# Mutating a minibinder against a YheU family protein

The target is a YheU family protein from Bdellovibrionales, or possibly one domain of it. Its site combines strand residues, a largely hydrophobic helical surface and adjoining loops.

Target sequence: MLVPLEKISDEALHGLIEEFILREGTDYGQVEISLEKKHEQIRKQLVAEHIFVVFDPTEQTASIVRKENLPKDS

Starting minibinder, 93 residues: SNHPRAVMRLDENGNLIAYVNSRRAIRRLAELARERPGVEVEHDEEEGVLTITSKKAKVIIKLKGDIDVSEESIEKFARQFMKFLLSFLGVPN

Here is the predicted structure of the unmutated complex.
């Protein structure tokens, strides 16, 4: 199965976005937005600097956080 | 605050922009990246900008702040963050 080049280059980020989507539970009514549309929305928010990915070695994890929740000294 | 960290976003072209708060950590990342086949590494020490490019993606790492931390903390951060970066770049670990 062929995977689009853009999708391959975003593999690690794709996993983080999926985790964030599951954590947010974004149901705004009766219509469920497709997973692909949610990825697109998250990607746009990363471009627009509304959310960021923070990597902290003490947790050995990466997570998506909103701009207002960024660490103070970053 | 006693460990380096990275805060990341995307630019309009889909490149990963990472802000790292340790000049020494960025230097270590550059060294680790140079050991890997399949990437090109450009490190501007003066500006604190490290660019890593593969066939599939580009990462631009910029110095933002500069905390004074142990060599052990730098090594741990650099090796763990490099795994994330290589996955984004589409390069085998």
């Amino acid at each position: 199965m062929l995977v689009p080049l853009e999708k391959i280059s975003d593999e690690a980020l794709h996993g983080l976005i999926e985790e964030f989507i599951l954590r947010e539970g974004t149901d705004y009514g009766q219509v469920e937005i497709s997973l692909e549309k949610k990825h697109e929305q998250i990607r746009k928010q990363l471009v627009a600097e509304h959310i960021f990915v923070v990597f902290d070695p003490t947790e050995q994890t990466a997570s998506i956080v909103r701009k207002e929740n960024l660490p103070k000294d970053s | 605050s006693n460990h380096p960290r990275a805060v990341m976003r995307l630019d309009e072209n889909g490149n990963l922009i990472a802000y790292v708060n340790s000049r020494r950590a960025i230097r270590r990342l550059a060294e680790l990246a140079r050991e890997r086949p399949g990437v090109e590494v450009e490190h501007d020490e003066e500006e604190g900008v490290l660019t890593i490019t593969s066939k599939k993606a580009k990462v631009i790492i910029k110095l933002k702040g500069d905390i004074d931390v142990s060599e052990e903390s730098i090594e741990k951060f650099a090796r763990q963050f490099m795994k994330f970066l290589l996955s984004f770049l589409g390069v085998p670990n």

At the start, the binder's first strand pairs with the target's, making backbone hydrogen bonds from A6 to target F55 and from M8 to target V53. The binder's second helix rests against target A12, L16, F55 and P57. All structures and effects here come from computation, not experiment. Every mutation is in the binder, and each variant is built on and compared with the template, the best design so far.

1. Would the L10F+D11F variant be a stronger or a weaker candidate for binding the target? Far weaker, the prediction says. In the template, binder L10 nestles against target L13, R43 and L46, while its strand neighbour D11 only grazes target V47. The variant has no reliable bound structure. Two aromatic rings may crowd this end of the strand, but their effects cannot be separated.

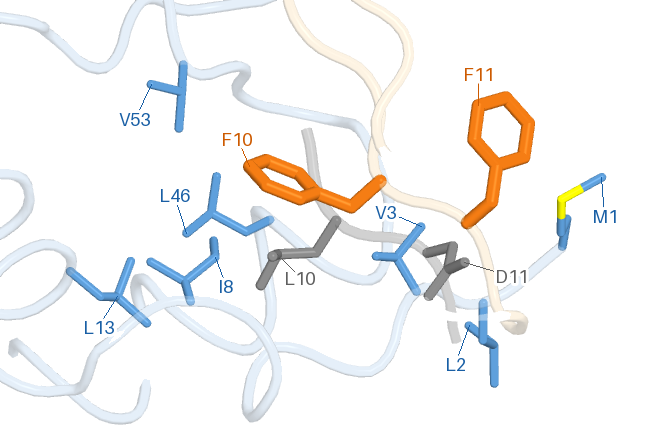
L10F+D11F near target I8, L13, L46 and V53, with old side chains gray, new ones orange and target residues blue. The close-ups each come from a single predicted structure, whose polar contacts are dashed; some don't hold up in repeat predictions, and the text doesn't count them.

2. Is it true that R5A+L10A would leave predicted binding unaffected? No, it is expected to drop sharply. Binder R5, in the loop before the first strand, lies against target P71 and S74 and forms a salt bridge with target D73. Alanine removes that charge and also shortens the side chain at position 10. No convincing complex emerges, and this pair alone cannot show which change matters.

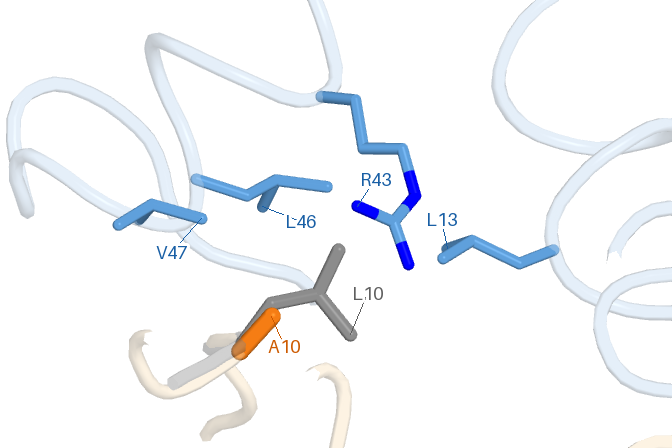
L10A near target L13, R43, L46 and V47, with the variant laid onto the earlier design's pose.

3. Is N13K+K76S bad news for predicted binding? No, it is good news in the model, and this variant becomes the template. Binder position 13, in a loop, has no lasting contact with the target as either asparagine or lysine. K76, in the second helix, brushes target P57, and serine gives up even that. The contacts do not explain the gain, and neither mutation can be credited alone.

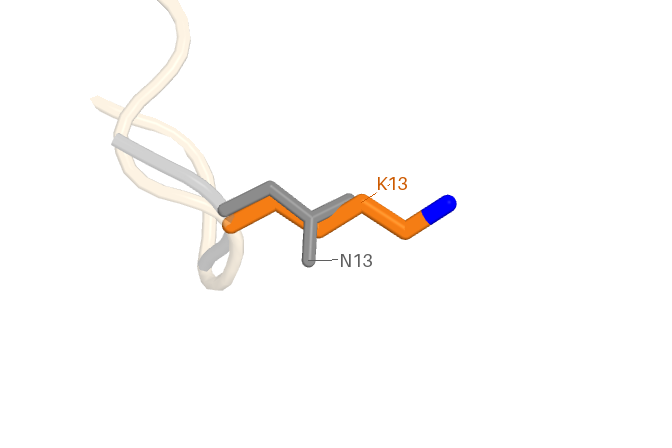
N13K, with no target residue close enough to be drawn.

4. Does Q80G weaken or strengthen the modelled association with the target? It is predicted to strengthen it, and G80 joins K13 and S76 in the template. Binder Q80, in the second helix, leans on target F55 and Q60, which glycine scarcely reaches. Elsewhere, binder M8 picks up target V54, binder F84 picks up target A62, and a backbone hydrogen bond links binder S76 to target Q60, although binder H3 loses target T58. Glycine usually costs helix stability, but here removing the side chain may let the helix settle closer.

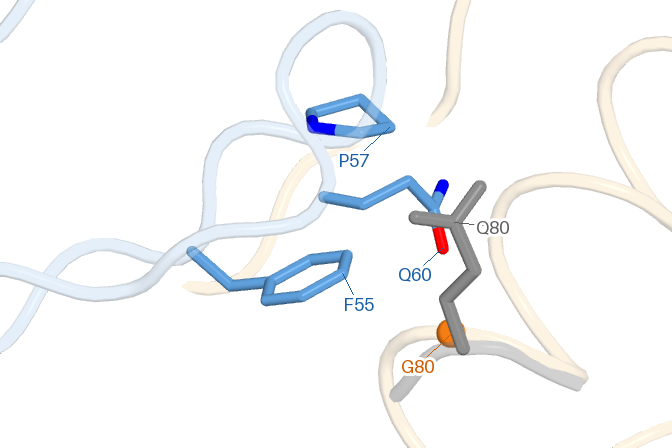
Q80G beside target F55, P57 and Q60.

5. Is A6L likely to harm binding? Yes, severe harm is predicted. Binder A6 pairs with target F55 through a backbone hydrogen bond, and with leucine the model finds no dependable binding arrangement. Leucine has the same backbone groups, so the likely trouble is its bulk, which may obstruct strand pairing or disturb the binder's own packing.

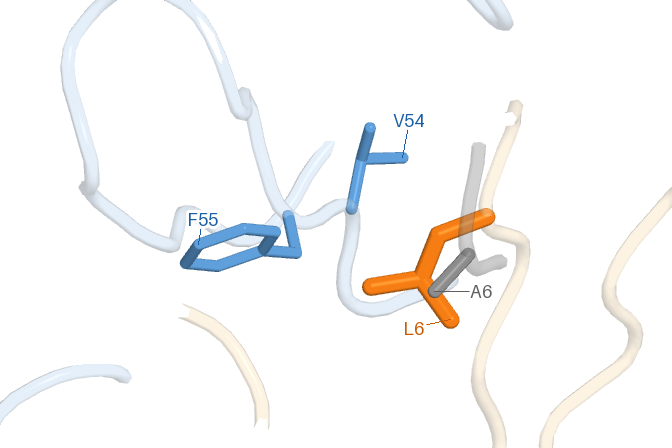
A6L near target V54 and F55, with the variant laid onto the earlier design's pose.

6. True or false: the F81I variant is predicted to bind less tightly than the template. False; computed binding is roughly equal, and the template keeps F81. Both side chains reach from the second helix to target F55, though the variant loses the contact between binder M8 and target V54. A nonaromatic hydrophobic group apparently serves here about as well as a ring.

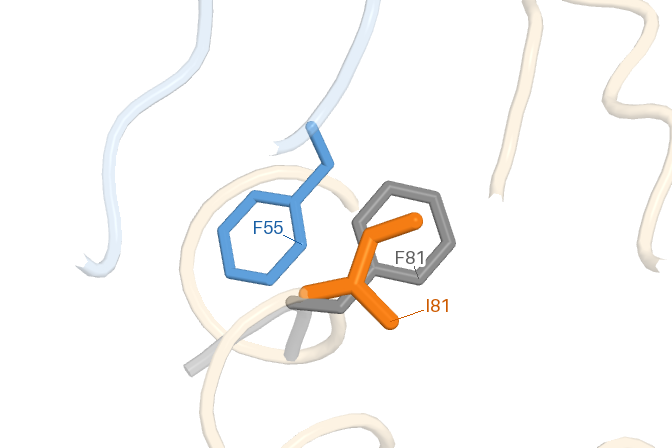
F81I next to target F55.

7. Would R9Y+F88Y make a stronger or a weaker candidate? A much weaker one, according to the model. Binder R9, on the first strand, lies along target E49 and F52 and forms a salt bridge with E49. Binder F88, in the second helix, only skims target S9 and A12. The variant cannot be placed on the target with confidence. Losing the charge pair is a plausible cause, but the added hydroxyl at position 88 may also contribute.

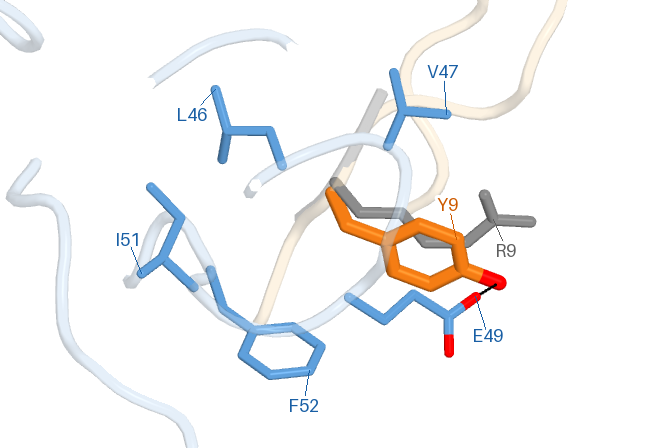
R9Y near target L46, V47, E49, I51 and F52.

8. Is it true that M8A would leave predicted binding unaffected? Yes, essentially so, and the template stays as it is. Binder M8 spreads its side chain over target V53, V54 and F55. Alanine gives up that packing but keeps the backbone hydrogen bond to V53. The salt bridge from binder R5 to target D73 also disappears. Neither the methionine's packing nor that salt bridge seems indispensable.

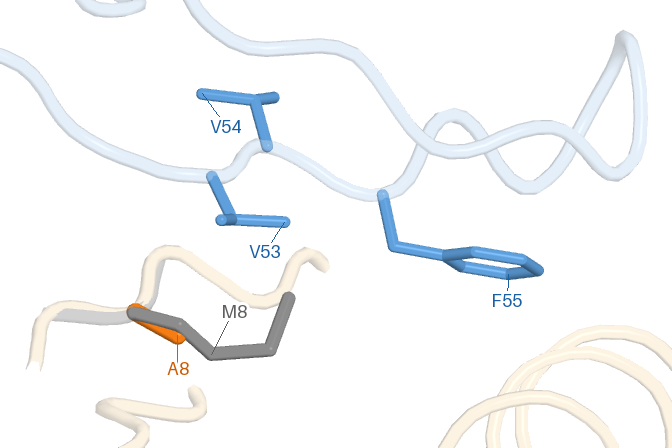
M8A alongside target V53, V54 and F55.

9. Does R5E+F84D spell bad news for the modelled binding? Yes, very bad news: no credible complex is predicted. In the template, binder R5 touches target P71, hydrogen bonds to the backbone of target K72 and pairs with target D73. Binder F84 covers target A12, L16 and A62. The variant puts one negative charge near an aspartate and another against a nonpolar patch, and either could be responsible.

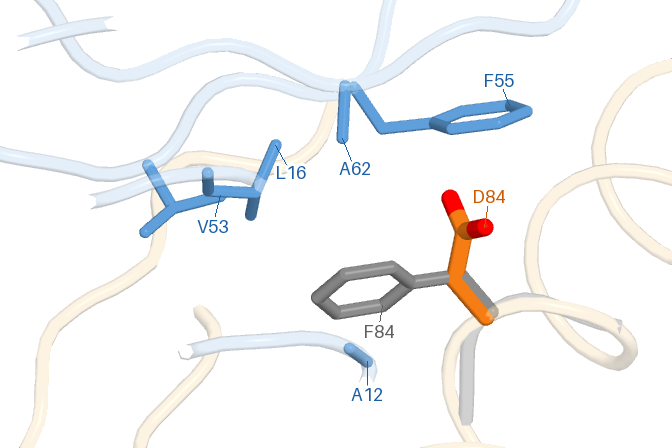
F84D near target A12, L16, V53, F55 and A62, with the variant laid onto the earlier design's pose.

10. Does F84H weaken or strengthen the predicted association? It weakens it in the model, so F84 stays. Histidine leaves target A12, L16 and A62, lying instead against target F55 and T61 and hydrogen bonding to the backbone of target Q60. Binder F88 gains packing with target S9 and A12, while binder S76 loses its bond to Q60. A smaller, more polar ring seems a poor cover for the hydrophobic patch, and the new contacts apparently do not compensate.

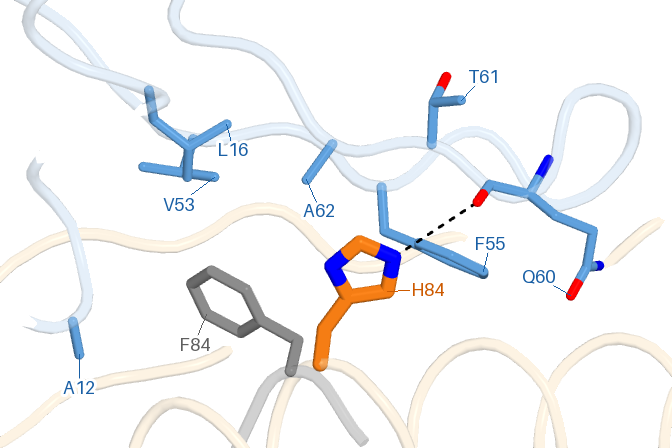
F84H among target A12, L16, V53, F55, Q60, T61 and A62.

11. Is L10A on its own likely to be harmful? No, it is predicted to be neutral, and the template is unchanged. Alanine loses target R43 but still touches target L13 and L46 and keeps leucine's backbone hydrogen bond to L46. Binder R9, K13 and N15 gain contacts with target V47, E6 and S9, respectively, while binder M8, K56 and S76 lose theirs with target V54, L5 and Q60. These shifts may offset one another. The result points to R5A, or the combination, as the problem in variant 2, although that variant had an earlier template.

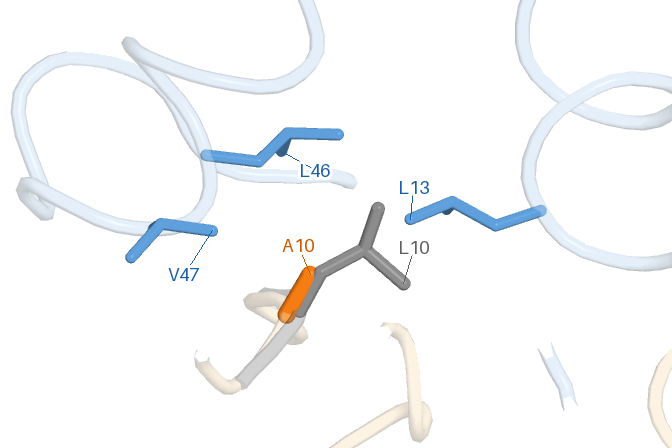
L10A near target L13, L46 and V47, with the old binder laid onto the new pose.

12. True or false: the G80M variant is expected to bind less tightly than the template. True, and by a wide predicted margin. Methionine presses against target F55 and P57, where glycine leaves room. Binder M8 loses target V54, and the hydrogen bonds from binder L10 to target L46 and from binder S76 to target Q60 vanish. Together with Q80G, this suggests that a long side chain here, polar or not, props the proteins apart.

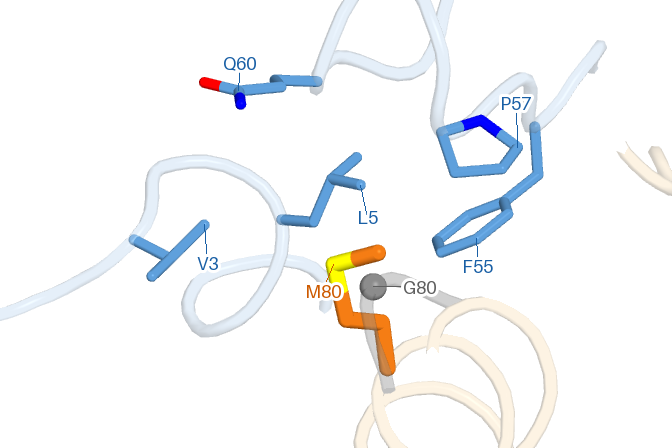
G80M near target V3, L5, F55, P57 and Q60.

13. Would the L10I variant be a stronger or a weaker candidate? Weaker, the computation suggests. Isoleucine still touches target L13 and L46, but trades target R43 for V47 and loses the backbone hydrogen bond to L46. Binder R9 gains a bond to the backbone of target V47, while binder R5 loses its salt bridge. Leucine and alanine both keep the bond to L46, so isoleucine's branch next to the backbone may spoil the local fit.

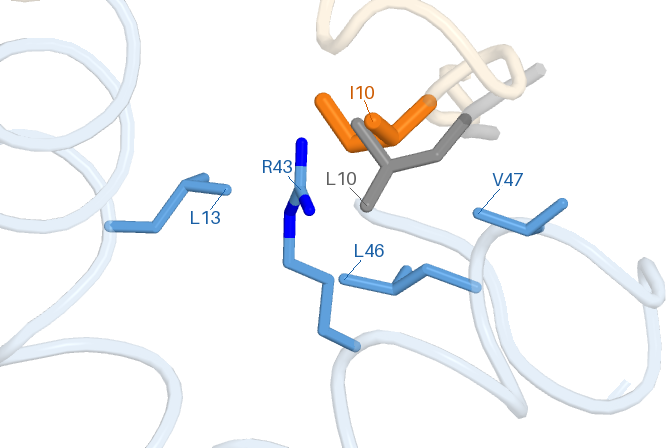
L10I beside target L13, R43, L46 and V47.

14. Is it true that F84W would leave predicted binding unaffected? Yes, computed binding is about the same, and F84 is retained. Tryptophan keeps target A12, L16 and A62 and adds target V53, while binder K56 loses target L5. The patch appears to accept either large hydrophobic ring, with no clear reward for extra size.

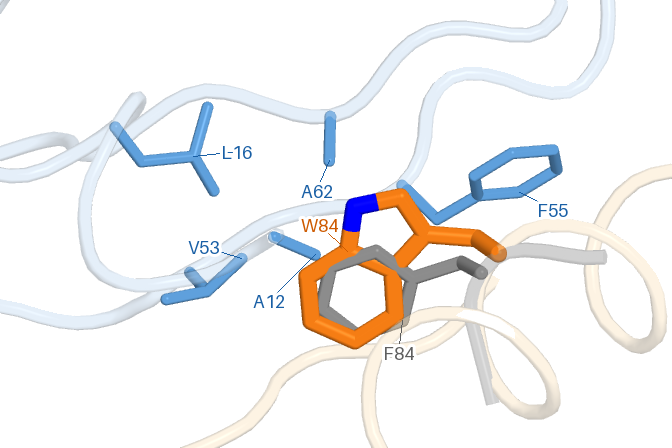
F84W against target A12, L16, V53, F55 and A62.

15. Is M8I bad news for predicted binding? Yes, the model expects a large loss. Isoleucine retains both the backbone bond and the packing with target V53, but loses target V54 and F55, and binder F84 loses target A62. Lost packing at position 8 cannot be the whole explanation, since alanine loses more and is tolerated. More plausibly, branching next to the backbone interferes with how the binder seats itself.

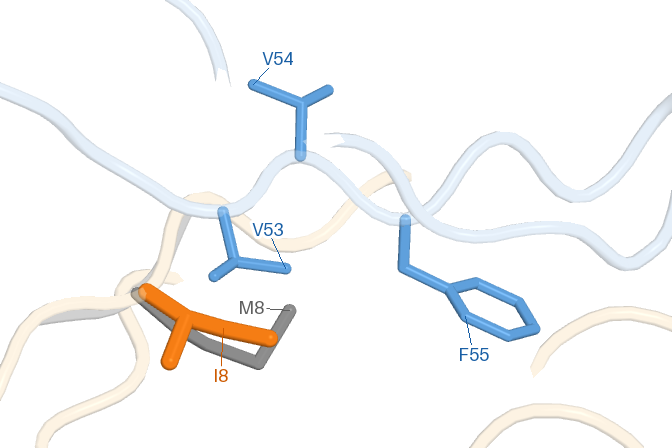
M8I next to target V53, V54 and F55.

16. Does K56R weaken or strengthen the modelled association? Neither, by the prediction, so K56 remains. This binder loop lysine rests against target L5, E6 and S9, whereas arginine keeps only S9. The positive charge is preserved, and the two lost contacts appear to contribute little.

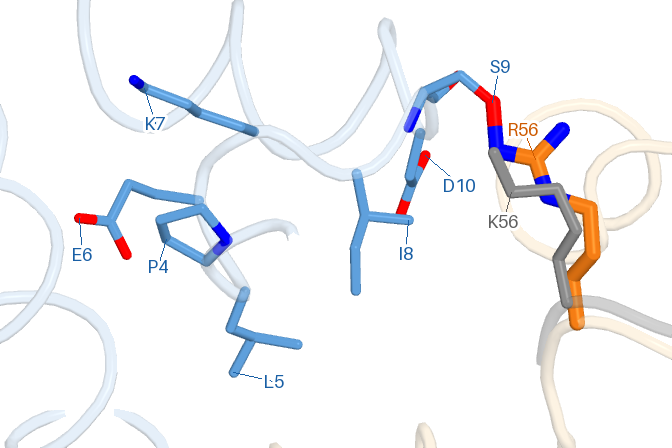
K56R near the target stretch from P4 to D10.

17. Is K64I likely to harm binding? No, its expected effect is neutral, and it is not carried forward. Neither lysine nor isoleucine at this binder loop position makes a persistent contact with the target, which fits the lack of effect. Binder R5 loses its hydrogen bond to the backbone of target K72, at no apparent cost.

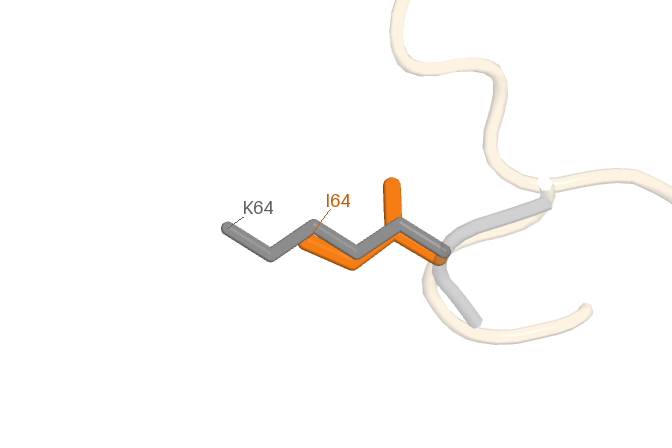
K64I, with no target residue near enough to be shown.

The best design overall is variant 4, carrying N13K+K76S+Q80G. It is predicted to bind far better than the starting design, and its interface is modelled with confidence.

Final sequence: SNHPRAVMRLDEKGNLIAYVNSRRAIRRLAELARERPGVEVEHDEEEGVLTITSKKAKVIIKLKGDIDVSEESIESFARGFMKFLLSFLGVPN

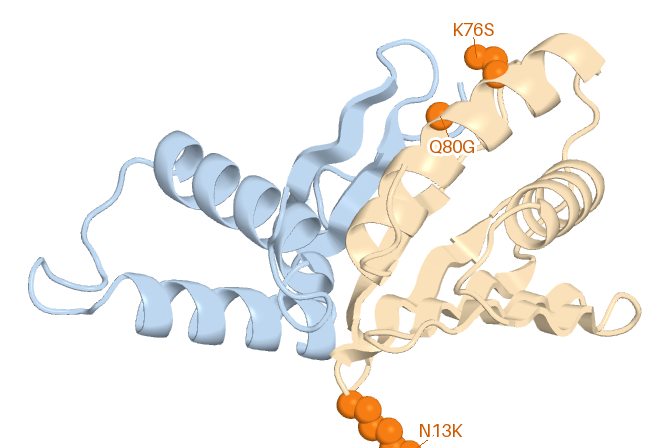
The whole final complex, with the target pale blue, the binder pale orange and side chains that differ from the start as orange spheres.

For this target, the predictions favor a binder strand that makes backbone hydrogen bonds from positions 6, 8 and 10 to target F55, V53 and L46. They favor small alanine over leucine at 6, methionine or alanine at 8, and leucine or alanine at 10, with isoleucine best avoided at both 8 and 10. Binder V7 adds hydrophobic packing on target F52, V54 and L70. Arginines at 5 and 9, facing target D73 and E49, seem worth keeping, though both are replaced only in double mutants and the salt bridge to D73 can be lost without penalty.

On the binder's second helix, the predictions favor glycine over long side chains at 80, and phenylalanine or tryptophan over polar or charged groups at 84, facing target A12, L16 and A62. F77 covers target F55 and P57 but is untested, and position 81 accepts phenylalanine or isoleucine against target F55. K13 and S76 are favored as a pair, while the changes tried at loop positions 56 and 64 make little difference. Above all, the predictions favor side chains that cover the target's hydrophobic patches while leaving room for the two backbones to meet.